Student: The target is a DUF5655 domain-containing protein from Actinomycetes: MAVAQGIAEFFDGDETGARIAEAVRAAIAAAGAAEMRISKSQIGFRRGRAFAQVWRPGRYVRSDVPAVLTIELPYRLDSPRFKEVAHPATAHWTHHLELREPGQVDDEVRGWLAEAYENAG

The starting design is a 73-residue minibinder: SEHEAIDRARYILVMNFETVLNYGLPRHVRAFISMLEKVIARMEKAPKVNQYALELMKAYKVELQARLAKLLQ

Here is the predicted structure of the unmutated complex.
Amino acid sequence: MAVAQGIAEFFDGDETGARIAEAVRAAIAAAGAAEMRISKSQIGFRRGRAFAQVWRPGRYVRSDVPAVLTIELPYRLDSPRFKEVAHPATAHWTHHLELREPGQVDDEVRGWLAEAYENAG
Amino acid sequence: SEHEAIDRARYILVMNFETVLNYGLPRHVRAFISMLEKVIARMEKAPKVNQYALELMKAYKVELQARLAKLLQ
């Protein structure tokens, strides 16, 4: 209840973005216990360390994308679905995925989130 | 355009902020702060600025400066 209210508030009337973030939260919960924290700019997921974030690009940049999912891993994933992949630290790869509807949080995305969850522990 | 360049730079900065904050070495944190300073300066010179985005870039800079100080202790 309070968590769902926080996600809705973060998306400030963007129902599609809120539904995507709920789908991400559900996918992570299926992998295991994780802490969710909502900051000014991101919804973060942690298991000891941060392993995923969701944010709303249109608040800060010109974009019609409802939500961006960031997935943190110690290795690179290969997929054309990633908008950007960054290597900001030695054993750290950051994968950014633009999501336009909740159904795009599919088995592939759930698998990547489970990988990130397991590696965070 | 200048607007599009600023948008792309902000997109990259927001995308990577949490990663740099949580996992960045001092040199990565310093480089990120330098990029933030450049983007803030460009936004302040622009004829129209997204105030939410500007405030966020400034907040990111403050957080990373504090993180850098902690890493160097």

Where do they meet?

Tutor: The structures and binding effects here all come from a model, so experiments might disagree. The binder's first helix lies across target strands bearing Trp55, Glu72 and His96. Its second helix meets the target loop around Pro88, and its third reaches target Ser41 and Tyr60.

Student: We'll call the best design so far the template. What does the first trial, Tyr11→Arg + Thr19→Phe, do to it?

Tutor: It brings a large predicted loss. In the first helix, binder Tyr11 rests against target Trp55, Pro57, Val61 and Lys83 and hydrogen-bonds to Glu98, while binder Thr19 bonds to target Glu72 and Thr94. The variant cannot be placed reliably, so its contacts are unknown, and neither swap can be blamed alone.

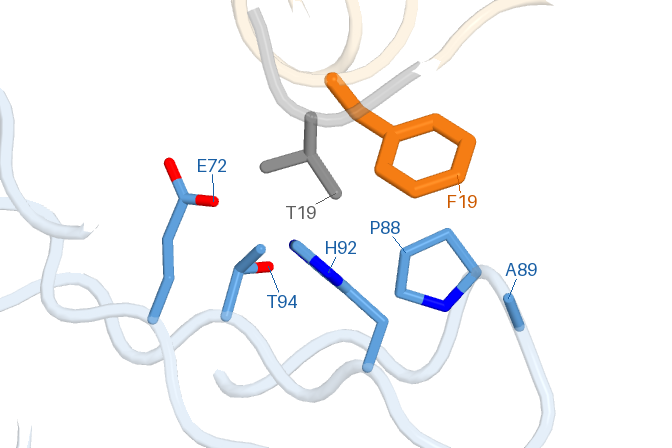
Thr19→Phe near target Glu72 and Thr94, with the old side chain gray, the new one orange and target residues blue. The close-ups each come from a single predicted structure, whose polar contacts are dashed; the description keeps to bonds found in a majority of the models.

Student: What about Tyr23→Trp, farther along that helix?

Tutor: It is predicted to weaken binding. The tyrosine lies against target Arg49 and His92 and hydrogen-bonds to the Ala50 backbone. Tryptophan may be too bulky there, though no dependable structure shows it.

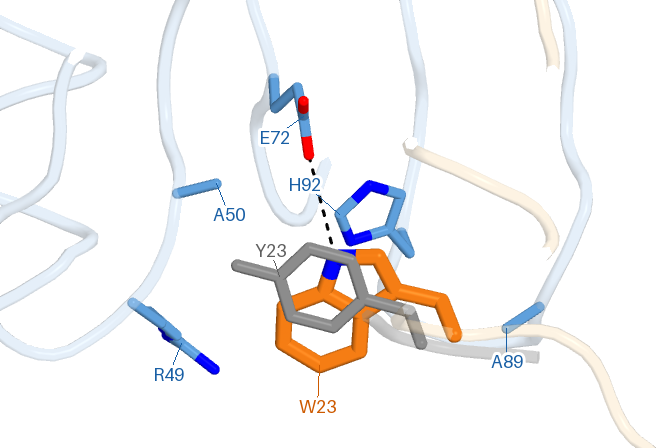
Tyr23→Trp beside target Arg49, Ala50 and His92.

Student: And His3→Trp + Asn16→Tyr?

Tutor: That pair is predicted to bind more weakly. In the first helix, binder His3 hydrogen-bonds to target Arg62, and binder Asn16 to target His96. Larger rings could disrupt either bond, but the variant's placement is too uncertain to tell.

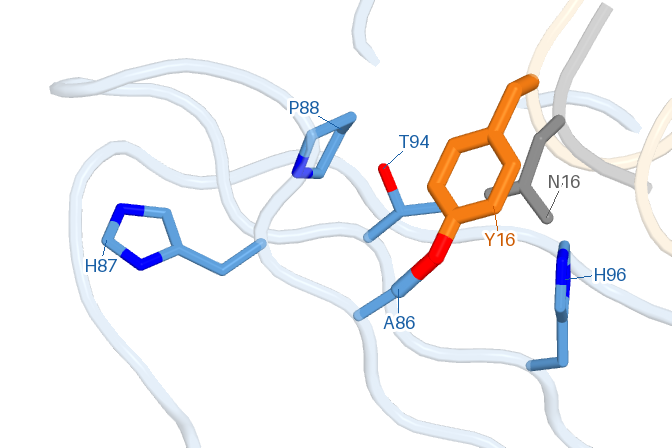
Asn16→Tyr near target Pro88, Thr94 and His96.

Student: How does Arg10→Val + His28→Asp fare?

Tutor: It is predicted to bind far more tightly, and becomes the template. In the first helix, binder Arg10 hydrogen-bonds to the backbone of target Tyr60, whereas valine makes a nonpolar contact with target Val61. In the second, binder His28 leans on target Pro88 and bonds to its backbone, whereas aspartate only grazes that loop in this prediction. Binder Asn16 also gains contact with target Pro88 and takes over from binder Thr19 in bonding to target Thr94. The binder may sit better overall, but the swaps' contributions can't be separated.

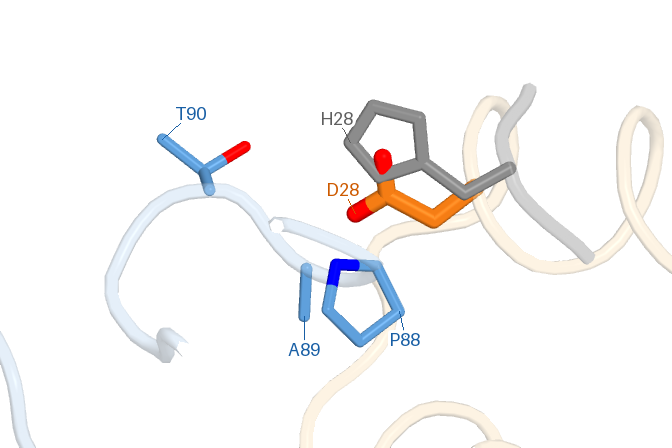
His28→Asp beside target Pro88, Ala89 and Thr90.

Student: What happens with Met15→Gly, in the middle of the first helix?

Tutor: There is a predicted gain, so it joins the template. Methionine presses against target Trp55, Glu84 and His96, while glycine hardly meets the surface. Yet binder Val10 now reaches target Tyr60, and binder Tyr11 reaches target Val61 and Lys83. Glycine usually destabilizes a helix, but removing the side chain here may let its neighbors settle closer.

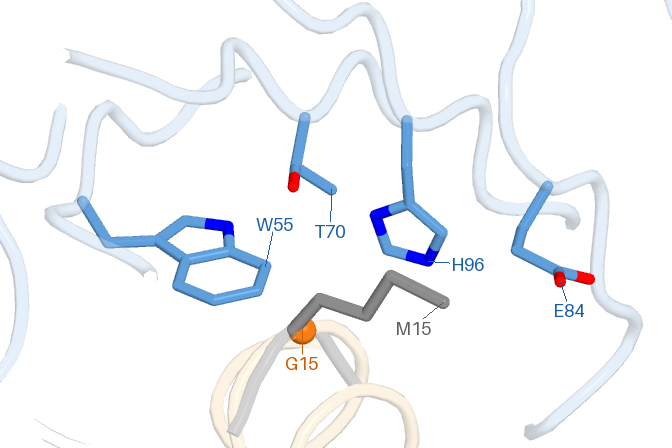
Met15→Gly facing target Trp55, Glu84 and His96.

Student: Does Thr19→Ser change anything?

Tutor: Predicted binding stays about the same, and the template keeps threonine. Serine retains the hydrogen bond to target Glu72 but gives up packing against Glu72, Pro88 and Thr94. That suggests the hydroxyl matters more than the methyl.

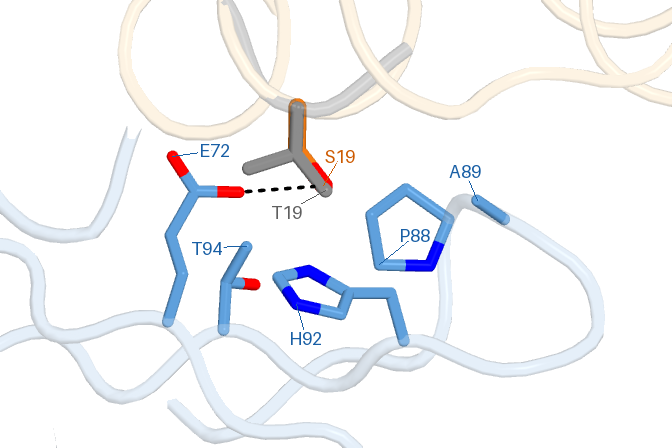
Thr19→Ser near target Glu72, Pro88 and Thr94.

Student: And Gly15→Leu?

Tutor: Leucine is predicted to weaken binding, so glycine stays. It touches target Trp55, Glu84 and His96 as methionine does, and binder Val10 and Tyr11 lose the contacts that come with glycine. Both large side chains seem to prop the helix away from the target.

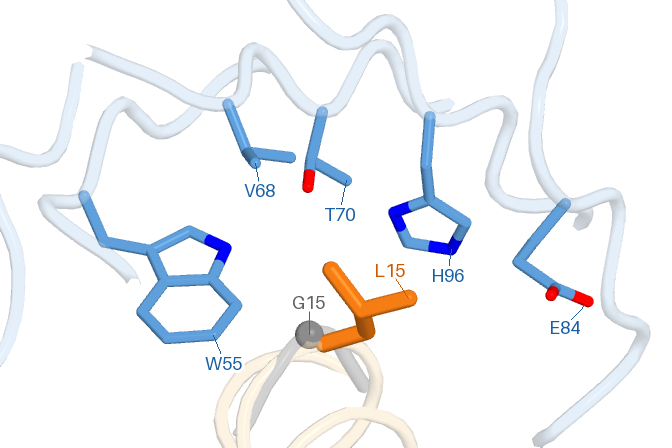
Gly15→Leu facing target Trp55, Glu84 and His96.

Student: What about Val14→Ile next door?

Tutor: The prediction is essentially level, so valine remains. Both residues lie against target Trp55 and Tyr60 and bond through their backbone to target Gln42. The extra carbon finds no new partner, and some neighboring contacts slip.

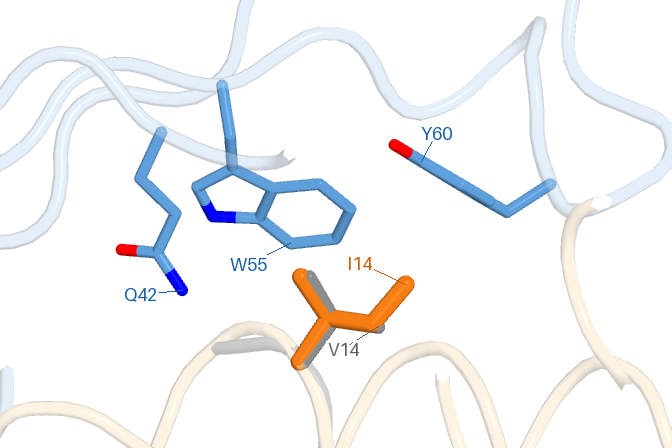
Val14→Ile among target Gln42, Trp55 and Tyr60.

Student: How does the trial of Thr19→Tyr + Arg27→Tyr turn out?

Tutor: As a predicted loss. Binder Tyr19 touches target Pro88 and His92 but lacks threonine's bond to Glu72. In the second helix, binder Arg27 hydrogen-bonds to target Thr90, while its replacement finds no lasting contact. Binder Asn16 also loses its bond to target His96. Either swap could be responsible.

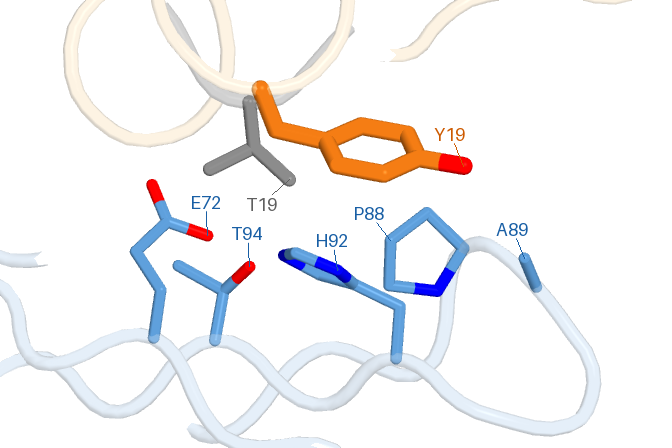
Thr19→Tyr near target Glu72, Pro88 and His92.

Student: What does Tyr23→Asn do?

Tutor: It makes little predicted difference and isn't adopted. Asparagine keeps the bond to the target Ala50 backbone and the contact with His92. It loses packing against target Arg49 and Ala50 but adds a hydrogen bond to Glu72, which may compensate.

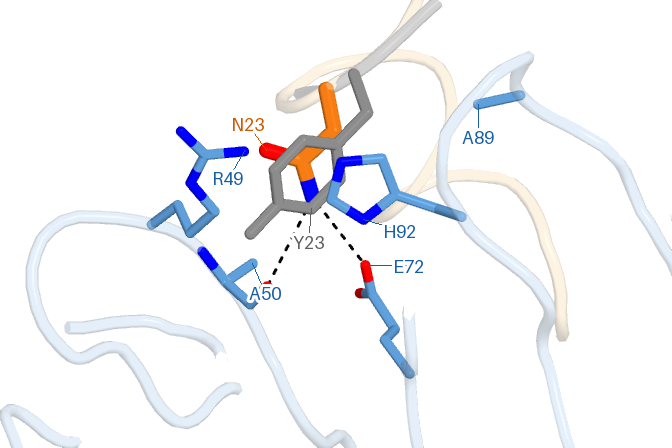
Tyr23→Asn beside target Ala50, Glu72 and His92.

Student: And Tyr52→Phe, in the third helix?

Tutor: It is predicted to bind about as tightly, leaving the template unchanged. Tyrosine only brushes target Arg59 and Tyr60, while phenylalanine settles against both and Lys40. Contacts lost by binder Tyr11 and Glu18 may offset that.

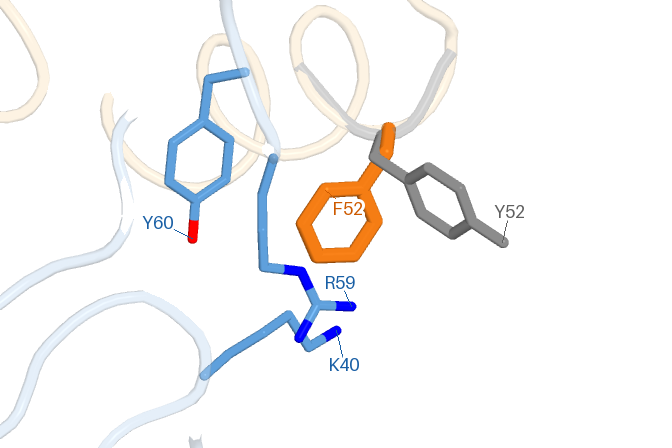
Tyr52→Phe near target Lys40, Arg59 and Tyr60.

Student: How about Tyr23→His?

Tutor: Neither gain nor loss is predicted, so tyrosine stays. Like asparagine, histidine bonds to target Glu72 and the Ala50 backbone and touches His92. The position seems to accept several hydrogen-bond donors smaller than tryptophan.

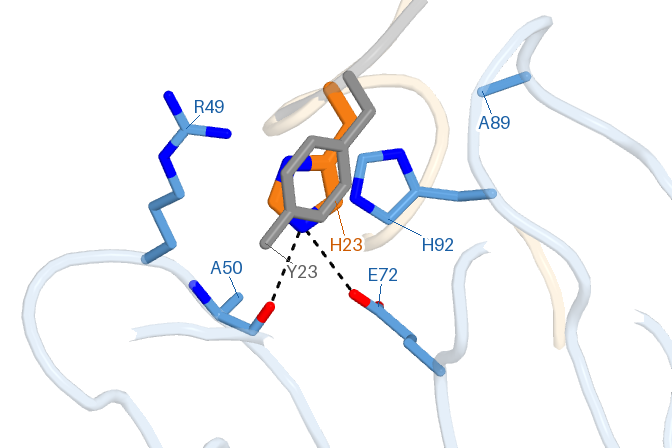
Tyr23→His beside target Ala50, Glu72 and His92.

Student: What comes of Leu25→Phe + Leu56→Val?

Tutor: Predicted binding hardly moves, and neither is kept. In the loop after the binder's first helix, either side chain at 25 rests on target Thr90. In the third helix, the shorter Val56 loses target Ser41 but still reaches target Tyr60.

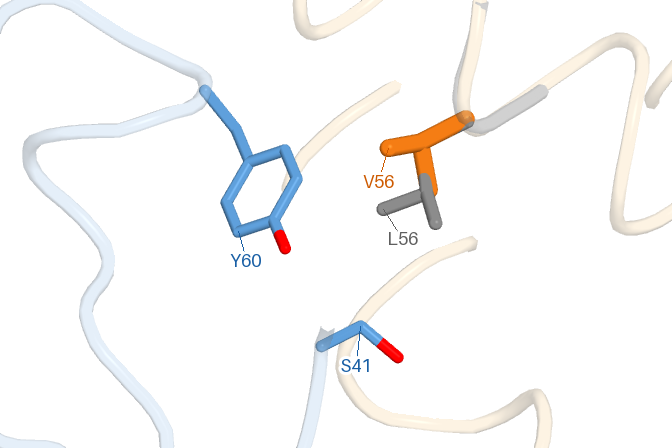
Leu56→Val beside target Ser41 and Tyr60.

Student: And Asp7→Trp + Thr19→Arg?

Tutor: This variant is predicted to bind much more weakly. Early in the first helix, tryptophan keeps contact with target Val61 and adds Lys83, but loses aspartate's bond to the target Arg62 backbone. Binder Arg19 forms a salt bridge with target Glu72 and a hydrogen bond to Gln53. However, binder Tyr11 loses target Pro57 and Val61, so the added bulk may shift the helix at a cost the new bonds can't repay.

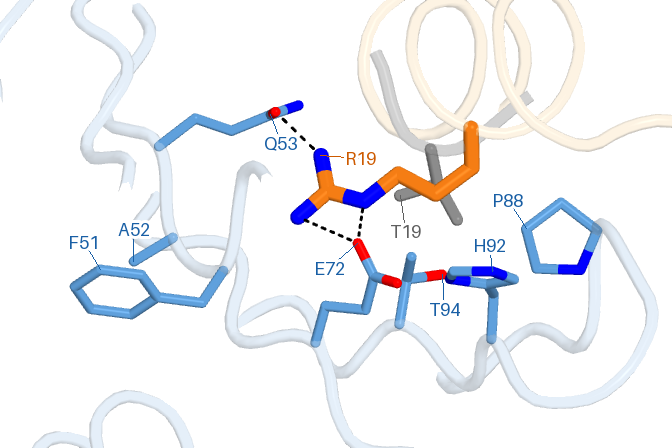
Thr19→Arg among target Gln53, Glu72, Pro88 and His92.

Student: What does Asp7→Val do by itself?

Tutor: It gives a predicted loss. Valine still touches target Val61, but its side chain cannot bond to the Arg62 backbone, and binder Val10, Tyr11 and Leu25 all lose some packing. Aspartate's bond, missing with tryptophan too, probably helps hold this end of the helix.

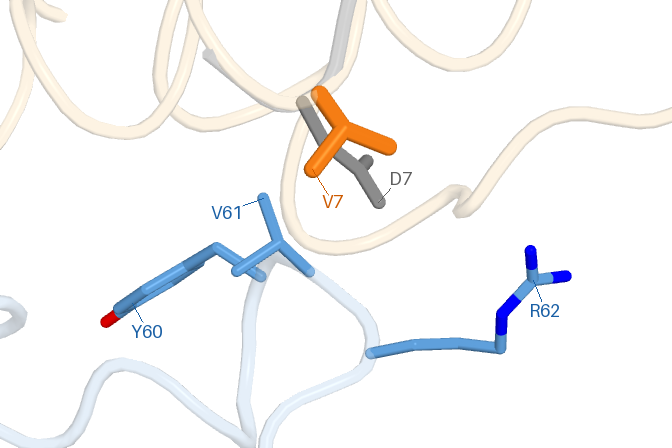
Asp7→Val near target Tyr60, Val61 and Arg62.

Student: And Glu18→Thr?

Tutor: Binding is predicted to be similar, so the template keeps glutamate. This first-helix residue lies against target Gln42 and Gln53, while threonine hydrogen-bonds to the former and touches the latter. The negative charge appears dispensable.

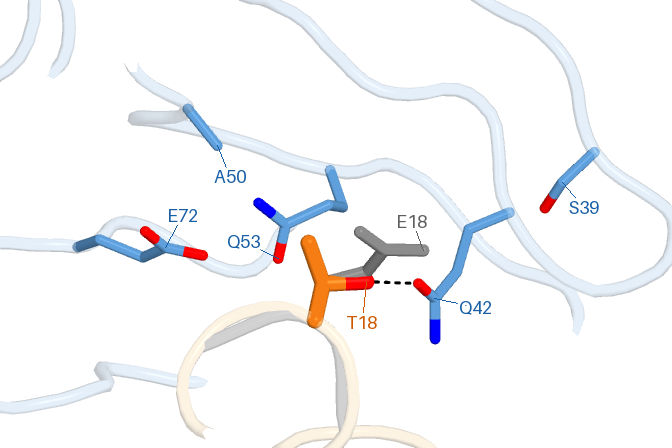
Glu18→Thr beside target Gln42 and Gln53.

Student: What about Asn16→Tyr alone?

Tutor: It is predicted to weaken binding greatly. Asparagine hydrogen-bonds to target Thr94 and His96. Tyrosine bonds instead to target Glu84 and lies against Ala86 and Pro88, while binder Val10, Glu18 and Thr19 lose some packing. The ring is probably too long to serve the partners that the short amide reaches.

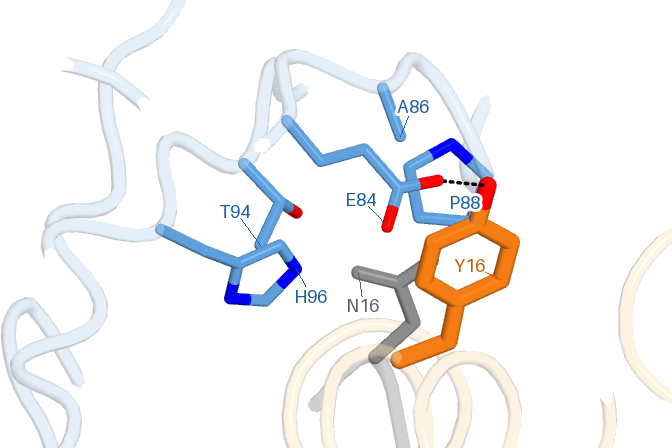
Asn16→Tyr among target Glu84, Ala86, Thr94 and His96.

Student: Which design ranks best overall?

Tutor: The one carrying Arg10→Val + Met15→Gly + His28→Asp, predicted to bind far more tightly than the start: SEHEAIDRAVYILVGNFETVLNYGLPRDVRAFISMLEKVIARMEKAPKVNQYALELMKAYKVELQARLAKLLQ

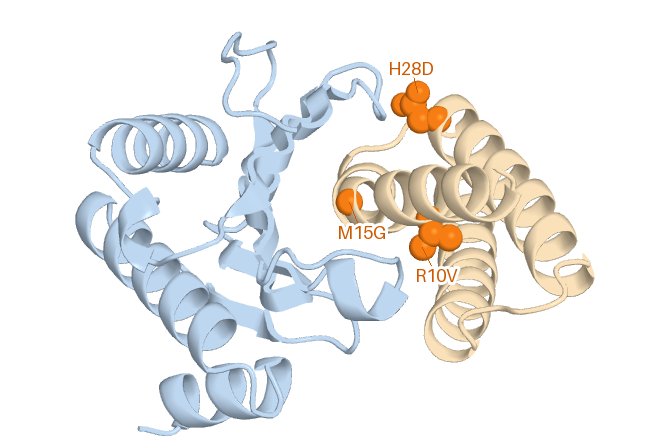
The whole final complex, with the target pale blue, the binder pale orange and side chains that differ from the start as orange spheres.

Student: So what does this target want from a binder?

Tutor: The predictions favor a closely seated first helix. Binder Val10, Tyr11 and Val14 supply nonpolar and aromatic surface for the patch around target Trp55, Tyr60 and Val61, with glycine at 15 apparently making room. Short polar side chains provide hydrogen bonds: binder Asp7 to the target Arg62 backbone, binder Asn16 to target Thr94 and His96, and threonine or serine at 19 to target Glu72. Binder position 23 accepts tyrosine, histidine or asparagine.

In the final model, binder Arg27 and Asp28 both bond to target Thr90, and the third helix covers target Tyr60. Binder Asp28 and Val10 are supported only as a pair, while positions 14, 18, 25, 52 and 56 tolerate the swaps tried.

The predictions disfavor methionine or leucine at binder position 15, tyrosine at 16, tryptophan at 23 and losing aspartate's bond at 7. Arginine at 11 and large residues at 19 also deserve caution, though their predicted losses come only alongside other swaps.